The target, 3-deoxy-D-manno-octulosonic acid transferase from Streptomyces (possibly one domain of it): MTDVVDSDELLRRMHRARACAVEQERAWRSRREELRPTDPEGSREAAVRTIAYEAVLRVLDEVLTPGRNAP

The starting antibody Fv: VH: QVQLVQSGAEVKKPGASVKVSCKAFGYTFTVYEIHWVRQAPGQGLEWVGWILPETAYTRYAQKFQGRVTMTRDTSISTAYMELSRLRSDDTAVYYCARDEEFGDVQGLAYWGQGTMVTVSS VL: DIQMTQSPSSVSASVGDRVTIACQASQSISSSLNWYQQRPGKAPQLLIYKASSLQSGVPSRFSGSGSGTDFTLTINSLQPEDFATYYCQQSKSSRLTFGGGTKLEIK

Computed backbone of the complex, before any changes:
Amino acid sequence: MTDVVDSDELLRRMHRARACAVEQERAWRSRREELRPTDPEGSREAAVRTIAYEAVLRVLDEVLTPGRNAP
Amino acid sequence: QVQLVQSGAEVKKPGASVKVSCKAFGYTFTVYEIHWVRQAPGQGLEWVGWILPETAYTRYAQKFQGRVTMTRDTSISTAYMELSRLRSDDTAVYYCARDEEFGDVQGLAYWGQGTMVTVSS
Amino acid sequence: DIQMTQSPSSVSASVGDRVTIACQASQSISSSLNWYQQRPGKAPQLLIYKASSLQSGVPSRFSGSGSGTDFTLTINSLQPEDFATYYCQQSKSSRLTFGGGTKLEIK
Repeated sequence: MTDVVDSDELLRRMHRARACAVEQERAWRSRREELRPTDPEGSREAAVRTIAYEAVLRVLDEVLTPGRNAP
Repeated sequence: QVQLVQSGAEVKKPGASVKVSCKAFGYTFTVYEIHWVRQAPGQGLEWVGWILPETAYTRYAQKFQGRVTMTRDTSISTAYMELSRLRSDDTAVYYCARDEEFGDVQGLAYWGQGTMVTVSS
Repeated sequence: DIQMTQSPSSVSASVGDRVTIACQASQSISSSLNWYQQRPGKAPQLLIYKASSLQSGVPSRFSGSGSGTDFTLTINSLQPEDFATYYCQQSKSSRLTFGGGTKLEIK
């Protein structure tokens, strides 16, 4: 049996995922800057995660507001 | 420590509007829904709506659609519920509560102290 | 919207009794059912989430069961502090709804 997720609930879940991704991007960006002077290798790892969450946000924004990611 | 602190009691006349605030402490305000639930004297709990502060996305109970507006100010970690065209049966305690989005717990685990709104002619 | 029907509307019981409160949904909500306790003059408190999961700090005498449309809250050994009103609430829909409440009175 297939559980049906209506469009309003699906949209709610996407908004919650976006909120999580924004917070994660912010946290890793802050971590990158914090580590830059004392742990450059850790700072580079944090930068990779920052970029990953930026990419996640770009995808979610395309679903939620098509055209926002235009160059 | 997660805490929700609401604005003080309000007395309003029919036809007016009321705006109740809910200030959040002890967690990342933007990633958890804030729900509003009211309770008329001697009555049960009635869900009014929710807002997700990061995006300002909202859902309202059908009964309140067109009369309620939920907003927030993320710079002060505060959610608002405004109810317009008040009538006597809007007299109730209005609660804000946080929905769990992550972790093992679901449901409304954290509640404000409530705000009494009295609408009298 | 999904309607939630609680029964009974009130119940009288003695300390030590086993009490069962029922909640029915107008359509399947799978296990997306929460239970709240509200003592007089206080904000509601989450007791049980996902039909059967006990919230942290809630005594083990509380339990929940059910799936689909029919759910129960059970208090196995009623204590004086359990004198309160109990609400079920579905979270299957993005528009939440509460049951009408069950007032538990101690004889």

The site was a helical stretch of the target, with basic R12, R16 and R18 in the middle, acidic D8 and E23 at the ends, and packing surface from L11, H15, A19, C20 and V22. The starting Fv met it with all three VH loops, offering carboxylates to the arginines.

All structures here were predicted, and every binding outcome was computed from them rather than measured. Each round mutated the template, the best design so far. Binder residues are marked VH or VL, unmarked residues are the target's, and numbering is sequential along each chain.

## Round 1: VH E33D

With VH E33D, the predicted hold on the target loosened. The CDR-H1 glutamate had formed salt bridges with R12 and R16, whereas the variant could not be placed reliably. Aspartate keeps the charge but is a methylene shorter, so reach probably mattered. The template stood.

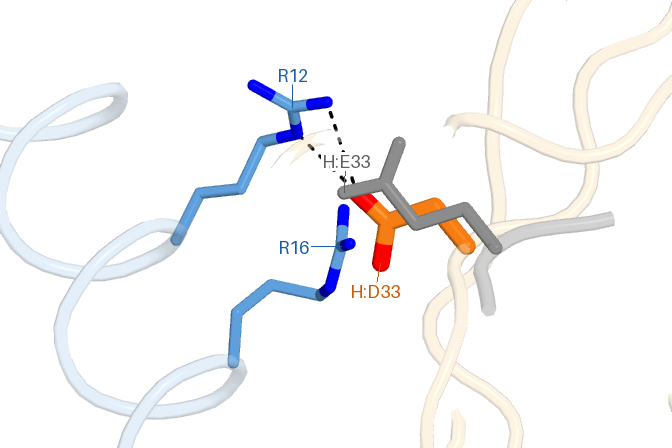
VH E33D near R12 and R16, with the old side chain gray, the new one orange and target residues blue. Each close-up shows one of several predicted models, with close polar atoms joined by dashes; the description keeps to bonds found in a majority of the models.

## Round 2: VH D99Q

VH D99Q made the Fv a worse predicted binder and was dropped. The aspartate had engaged the same arginines from CDR-H3, and with the neutral amide no convincing complex emerged. Lost charge may have contributed in this template, though the side chain also grew longer.

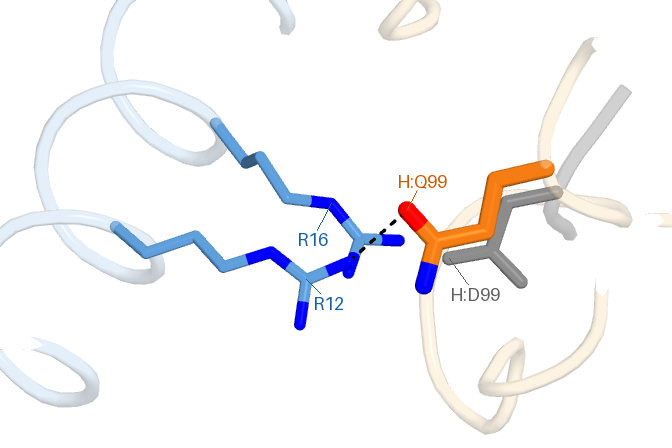
VH D99Q with R12 and R16.

## Round 3: VH E54D and VH E101D

Comparing VH E54D plus VH E101D with the template, the prediction favored the variant. In CDR-H2, VH D54 kept the R18 salt bridge and A19 contact but gave up V22, while neighboring VH T55 settled against R18. VH D101 only grazed R16, where the glutamate had packed and formed a salt bridge. A closer fit around R18 may have outweighed those losses. Both mutations entered the template.

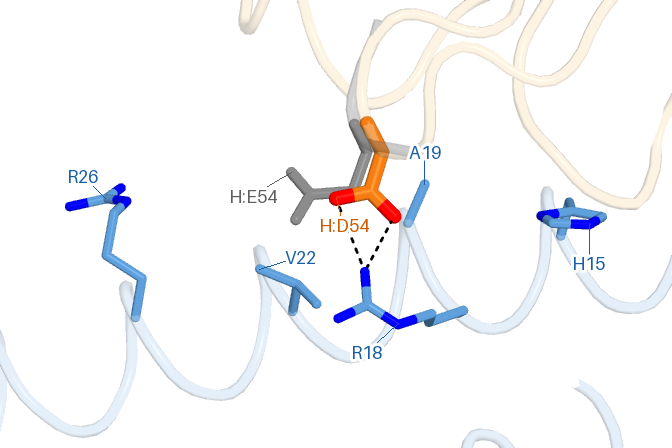
VH E54D with R18, A19 and V22.

## Round 4: VH D54E

VH D54E undermined the modelled interaction. Glutamate recovered V22 and still paired with R18, but VH T55 lost its packing on that arginine. This reversal isolated the benefit of aspartate, probably because the shorter side chain let the loop sit better against the helix. VH D54 stayed.

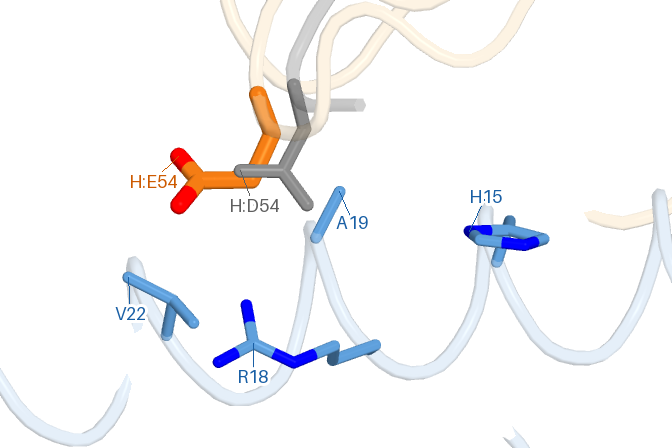
VH D54E beside R18, A19 and V22.

## Round 5: VH D54E and VH F102D

With VH D54E and VH F102D, the computed grip slackened. The glutamate paired with R26 instead of R18. The ring of VH F102 had lain across R16, A17 and C20, where aspartate found no lasting contact, and VH E33 also lost R16. Stripping away that packing plausibly hurt, but VH D54E was already unfavorable alone. Neither was kept.

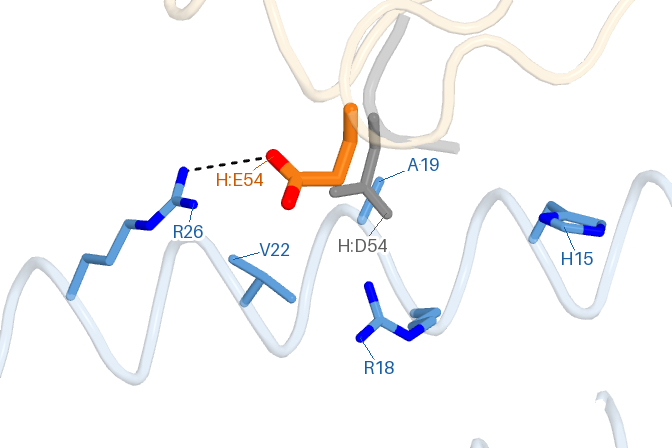
VH D54E with R18, A19, V22 and R26.

## Round 6: VH D54G and VL S94G

VH D54G with VL S94G made predicted binding far worse, and both were discarded. No dependable complex was obtained. Glycine removed the carboxylate facing R18 and, in CDR-L3, a serine that had brushed D8, E9 and R12. The missing salt bridge and floppier loops were both plausible causes.

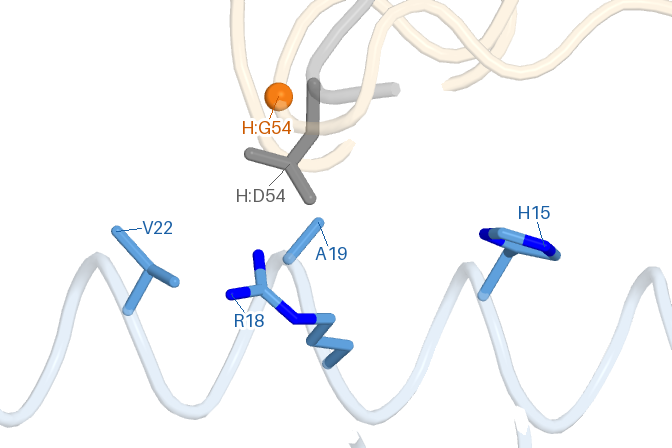
VH D54G near R18 and A19.

## Round 7: VH D99W and VH F102Q

Set against the template, VH D99W plus VH F102Q roughly tied in predicted binding. Tryptophan gave up the R16 salt bridge and merely skimmed R12, while glutamine kept only a faint touch on C20. VH D101, however, now paired with R16, perhaps compensating. An acid at VH 99 was thus dispensable in this combination. The template stayed as it was.

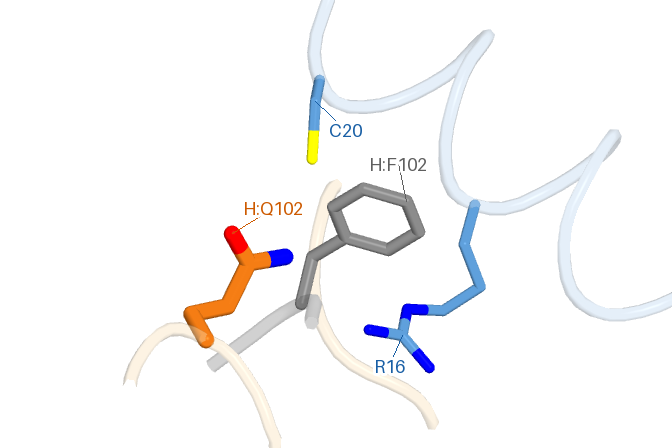
VH F102Q with R16 and C20, the old binder superposed on the new pose.

## Round 8: VH L52I and VL S93Y

VH L52I and VL S93Y left the modelled interaction essentially undisturbed. Leucine had covered H15, R16 and A19, and isoleucine shifted to R12 and H15. The tyrosine made only glancing contact with V4, D6, E9 and R12, much as serine had with R12. Salt bridges appeared from VH D99 to R12 and VH D101 to R16 without net benefit, and neither mutation was retained.

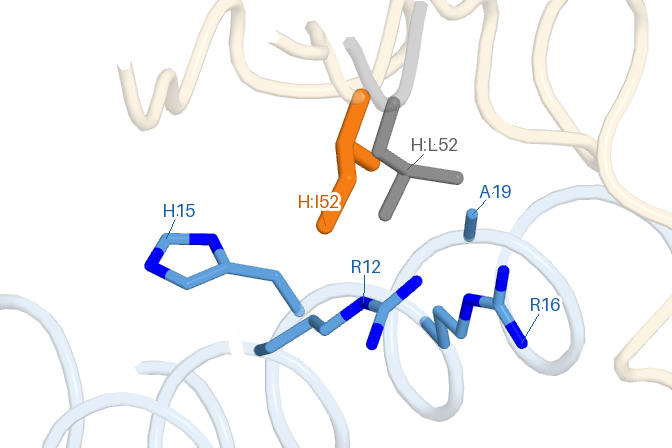
VH L52I with R12, H15, R16 and A19.

## Round 9: VH E33W and VH D54E

With VH E33W and VH D54E, the predicted hold loosened drastically, leaving no trustworthy pose. A bulky, neutral indole replaced the carboxylate serving R12 and R16, which probably compounded the cost of the longer acid beside R18. The pair was rejected.

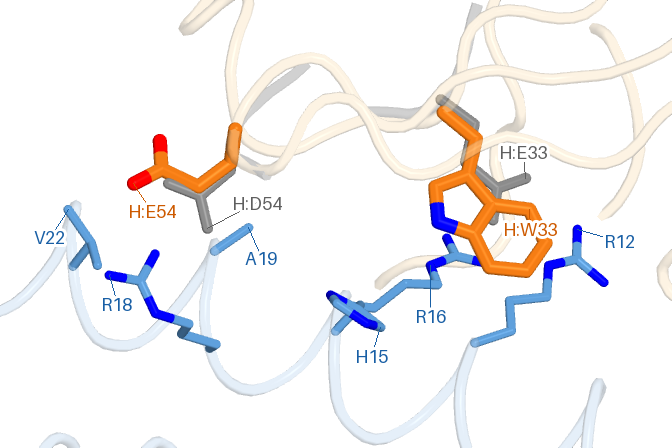
VH E33W and VH D54E near R12, R16 and R18, the variant superposed on the earlier pose.

## Round 10: VH D54W and VL S94A

VH D54W with VL S94A gave a far poorer predicted binder, which was set aside. Its placement was uncertain. Tryptophan could not replace the salt bridge to R18 and may have crowded A19. Alanine removed a hydroxyl from a residue at the fringe of the interface, and its share of the loss was unresolved.

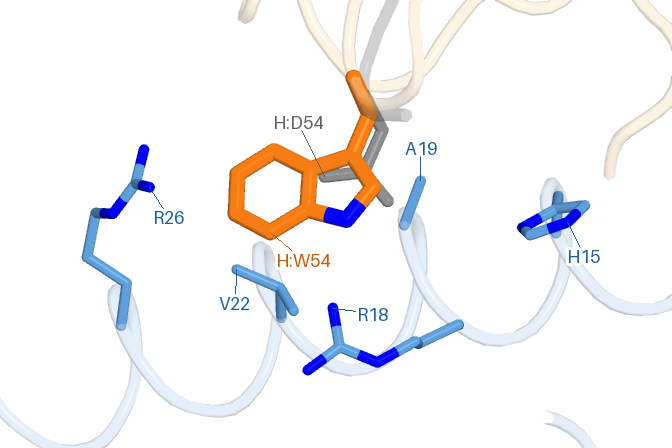
VH D54W beside R18, A19 and V22.

## Round 11: VH Q106R and VL S93N

For VH Q106R plus VL S93N against the template, the computed advantage went to the variant. The CDR-H3 glutamine had made no stable contact, whereas arginine lay against R12 despite their like charges, as guanidinium groups can. The light touch of VL 93 moved from R12 to D6 and E9.

Backbone hydrogen bonds appeared between VH V31 and R16 and between VL S94 and E9, and that serine also packed against D8. Meanwhile VH E33 lost packing on R16, and VH F102 on R16 and C20. The gain may have come from this broader reseating, and both mutations were carried forward.

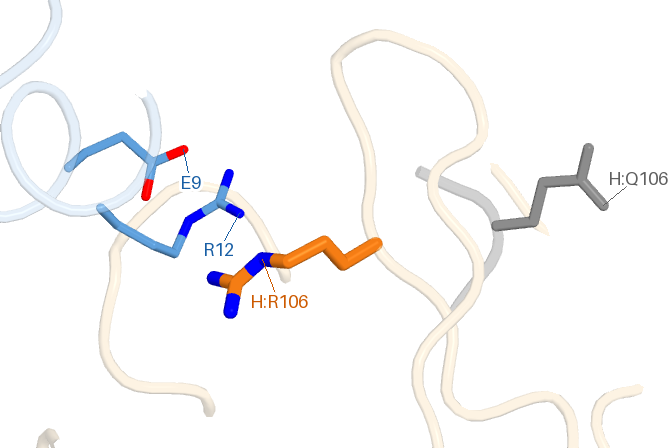
VH Q106R with E9 and R12, the old binder superposed on the new pose.

## Round 12: VH E33D and VH Y57M

VH E33D and VH Y57M severely undermined the predicted interaction, and no reliable pose remained. The shorter acid had already fared poorly alone. Replacing the flat ring that rested on L11 and H15 with flexible methionine may have added to the damage. Neither was kept.

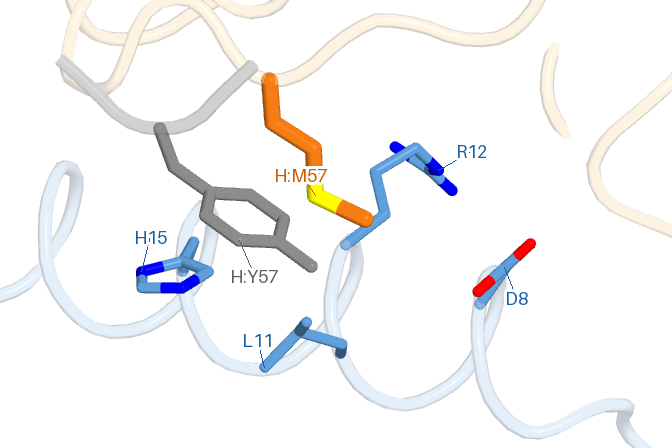
VH Y57M near L11 and H15.

## Round 13: VH R106K and VL R95Y

With VH R106K and VL R95Y, the modelled hold weakened. Lysine did not maintain the packing against R12. Tyrosine packed against D8 and hydrogen-bonded to it, where VL R95 had had no consistent partner, but this was not enough. The result hinted that the flat guanidinium at VH 106 offered more than charge, although neither mutation was tested alone. The template stood.

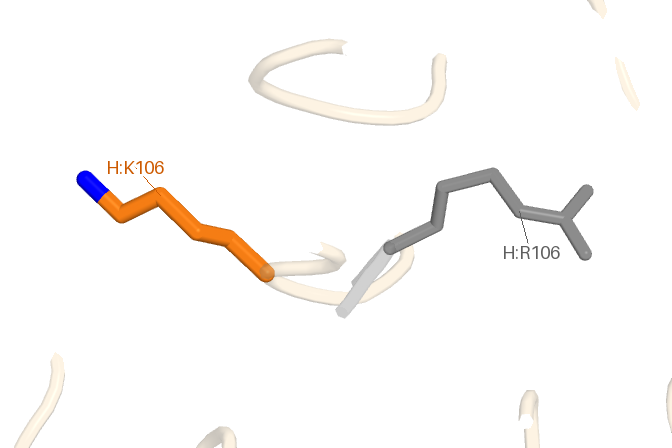
VH R106K, the old binder superposed on the new pose.

## Round 14: VH D54E

VH D54E, applied to the newer template, again made predicted binding worse. Glutamate kept R18 and reached V22, but lost a hydrogen bond to the A19 backbone, and VH T55 came off R18. The preference for the shorter acid had survived the changes elsewhere, so aspartate remained.

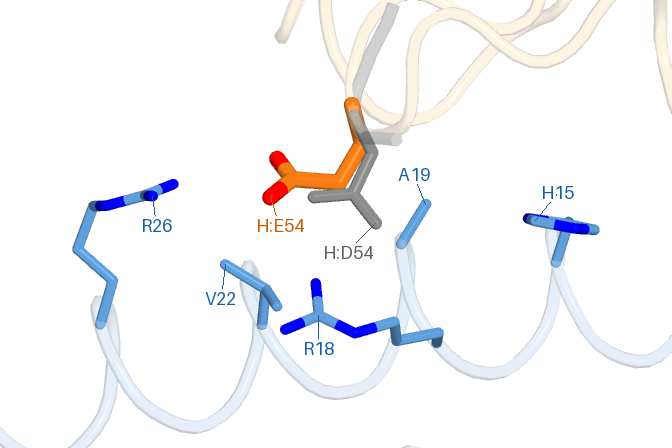
VH D54E with H15, R18, A19 and V22.

## Round 15: VH T55D

Between VH T55D and the template, the predicted advantage lay with the variant. Aspartate preserved the hydrogen bond to H15 but shed threonine's packing on H15 and R18. VH V31 gained C20, while VH D54 lost its bond to the A19 backbone. These contacts did not clearly explain the gain, though extra negative charge near a basic surface may have helped. The mutation was adopted.

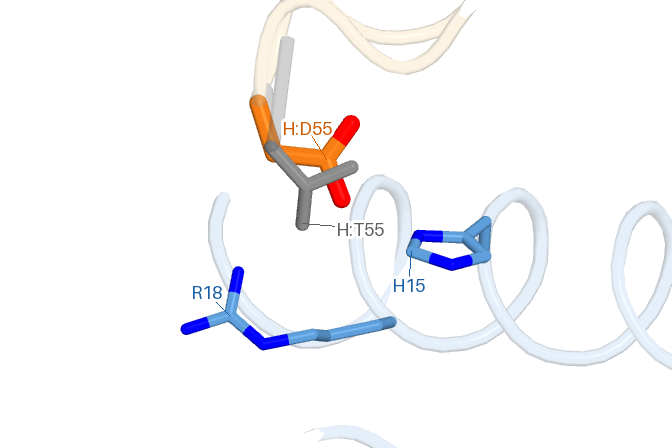
VH T55D with H15 and R18.

## Round 16: VH T30D and VH D54P

VH T30D and VH D54P greatly weakened the computed interaction. Where threonine had just brushed A19, aspartate sat near E23, presumably repelling it. Proline still touched A19 but could not pair with R18, and VH V31 lost A19 and C20. Either mutation could have contributed, and both were dropped.

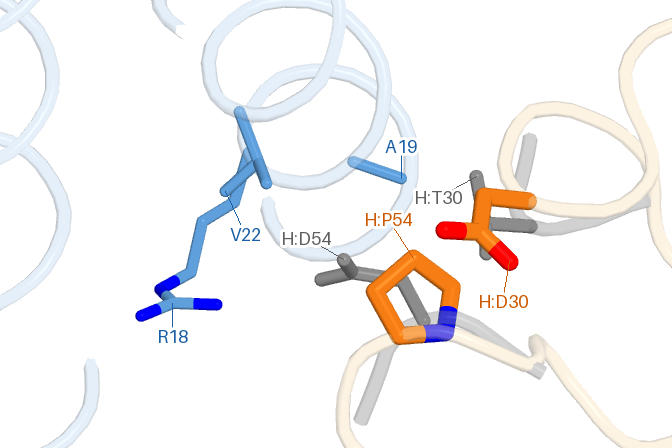
VH T30D and VH D54P with R18, A19 and V22.

## The final design

The best design carried VH E54D, VH T55D, VH E101D, VH Q106R and VL S93N. Its interface was confidently modelled, and it was predicted to bind far better than the start.

Its sequence: VH: QVQLVQSGAEVKKPGASVKVSCKAFGYTFTVYEIHWVRQAPGQGLEWVGWILPDDAYTRYAQKFQGRVTMTRDTSISTAYMELSRLRSDDTAVYYCARDEDFGDVRGLAYWGQGTMVTVSS VL: DIQMTQSPSSVSASVGDRVTIACQASQSISSSLNWYQQRPGKAPQLLIYKASSLQSGVPSRFSGSGSGTDFTLTINSLQPEDFATYYCQQSKNSRLTFGGGTKLEIK

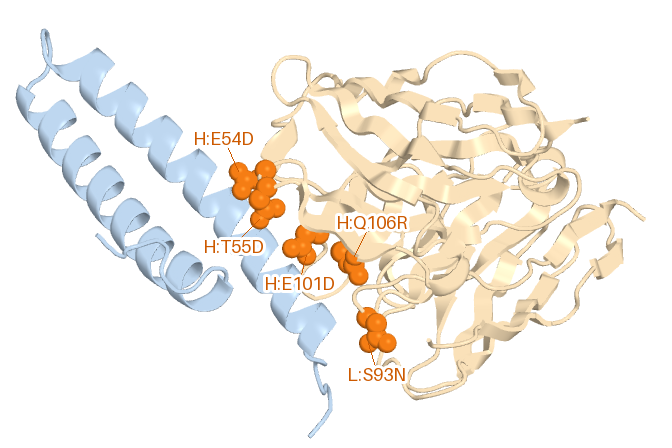
The final complex, target pale blue and binder pale orange, with side chains that differ from the start as orange spheres.

The predictions favored carboxylates of suitable length facing the target's arginines: glutamate at VH 33 for R12 and R16, and aspartate at VH 54 for R18, with another aspartate at VH 55 beside H15. Around these, nonpolar and aromatic side chains covered the helix, with VH V31 on A19, C20 and E23, VH W50 on R12, VH L52 on H15, R16 and A19, and VH Y57 on L11 and H15. Toward the acidic N-terminus, basic residues took over: VH R59 paired with D8, VH R106 with E9 and VL K92 with D3.

VH 52, VH 99 and VH 102 tolerated change in particular combinations. The predictions argued against shortening VH E33 or lengthening VH D54 and, from paired mutations only, against removing either charge or placing an acid near E23. Added contacts did not reliably improve predicted binding, and at the key acids a single methylene mattered even with the charge unchanged.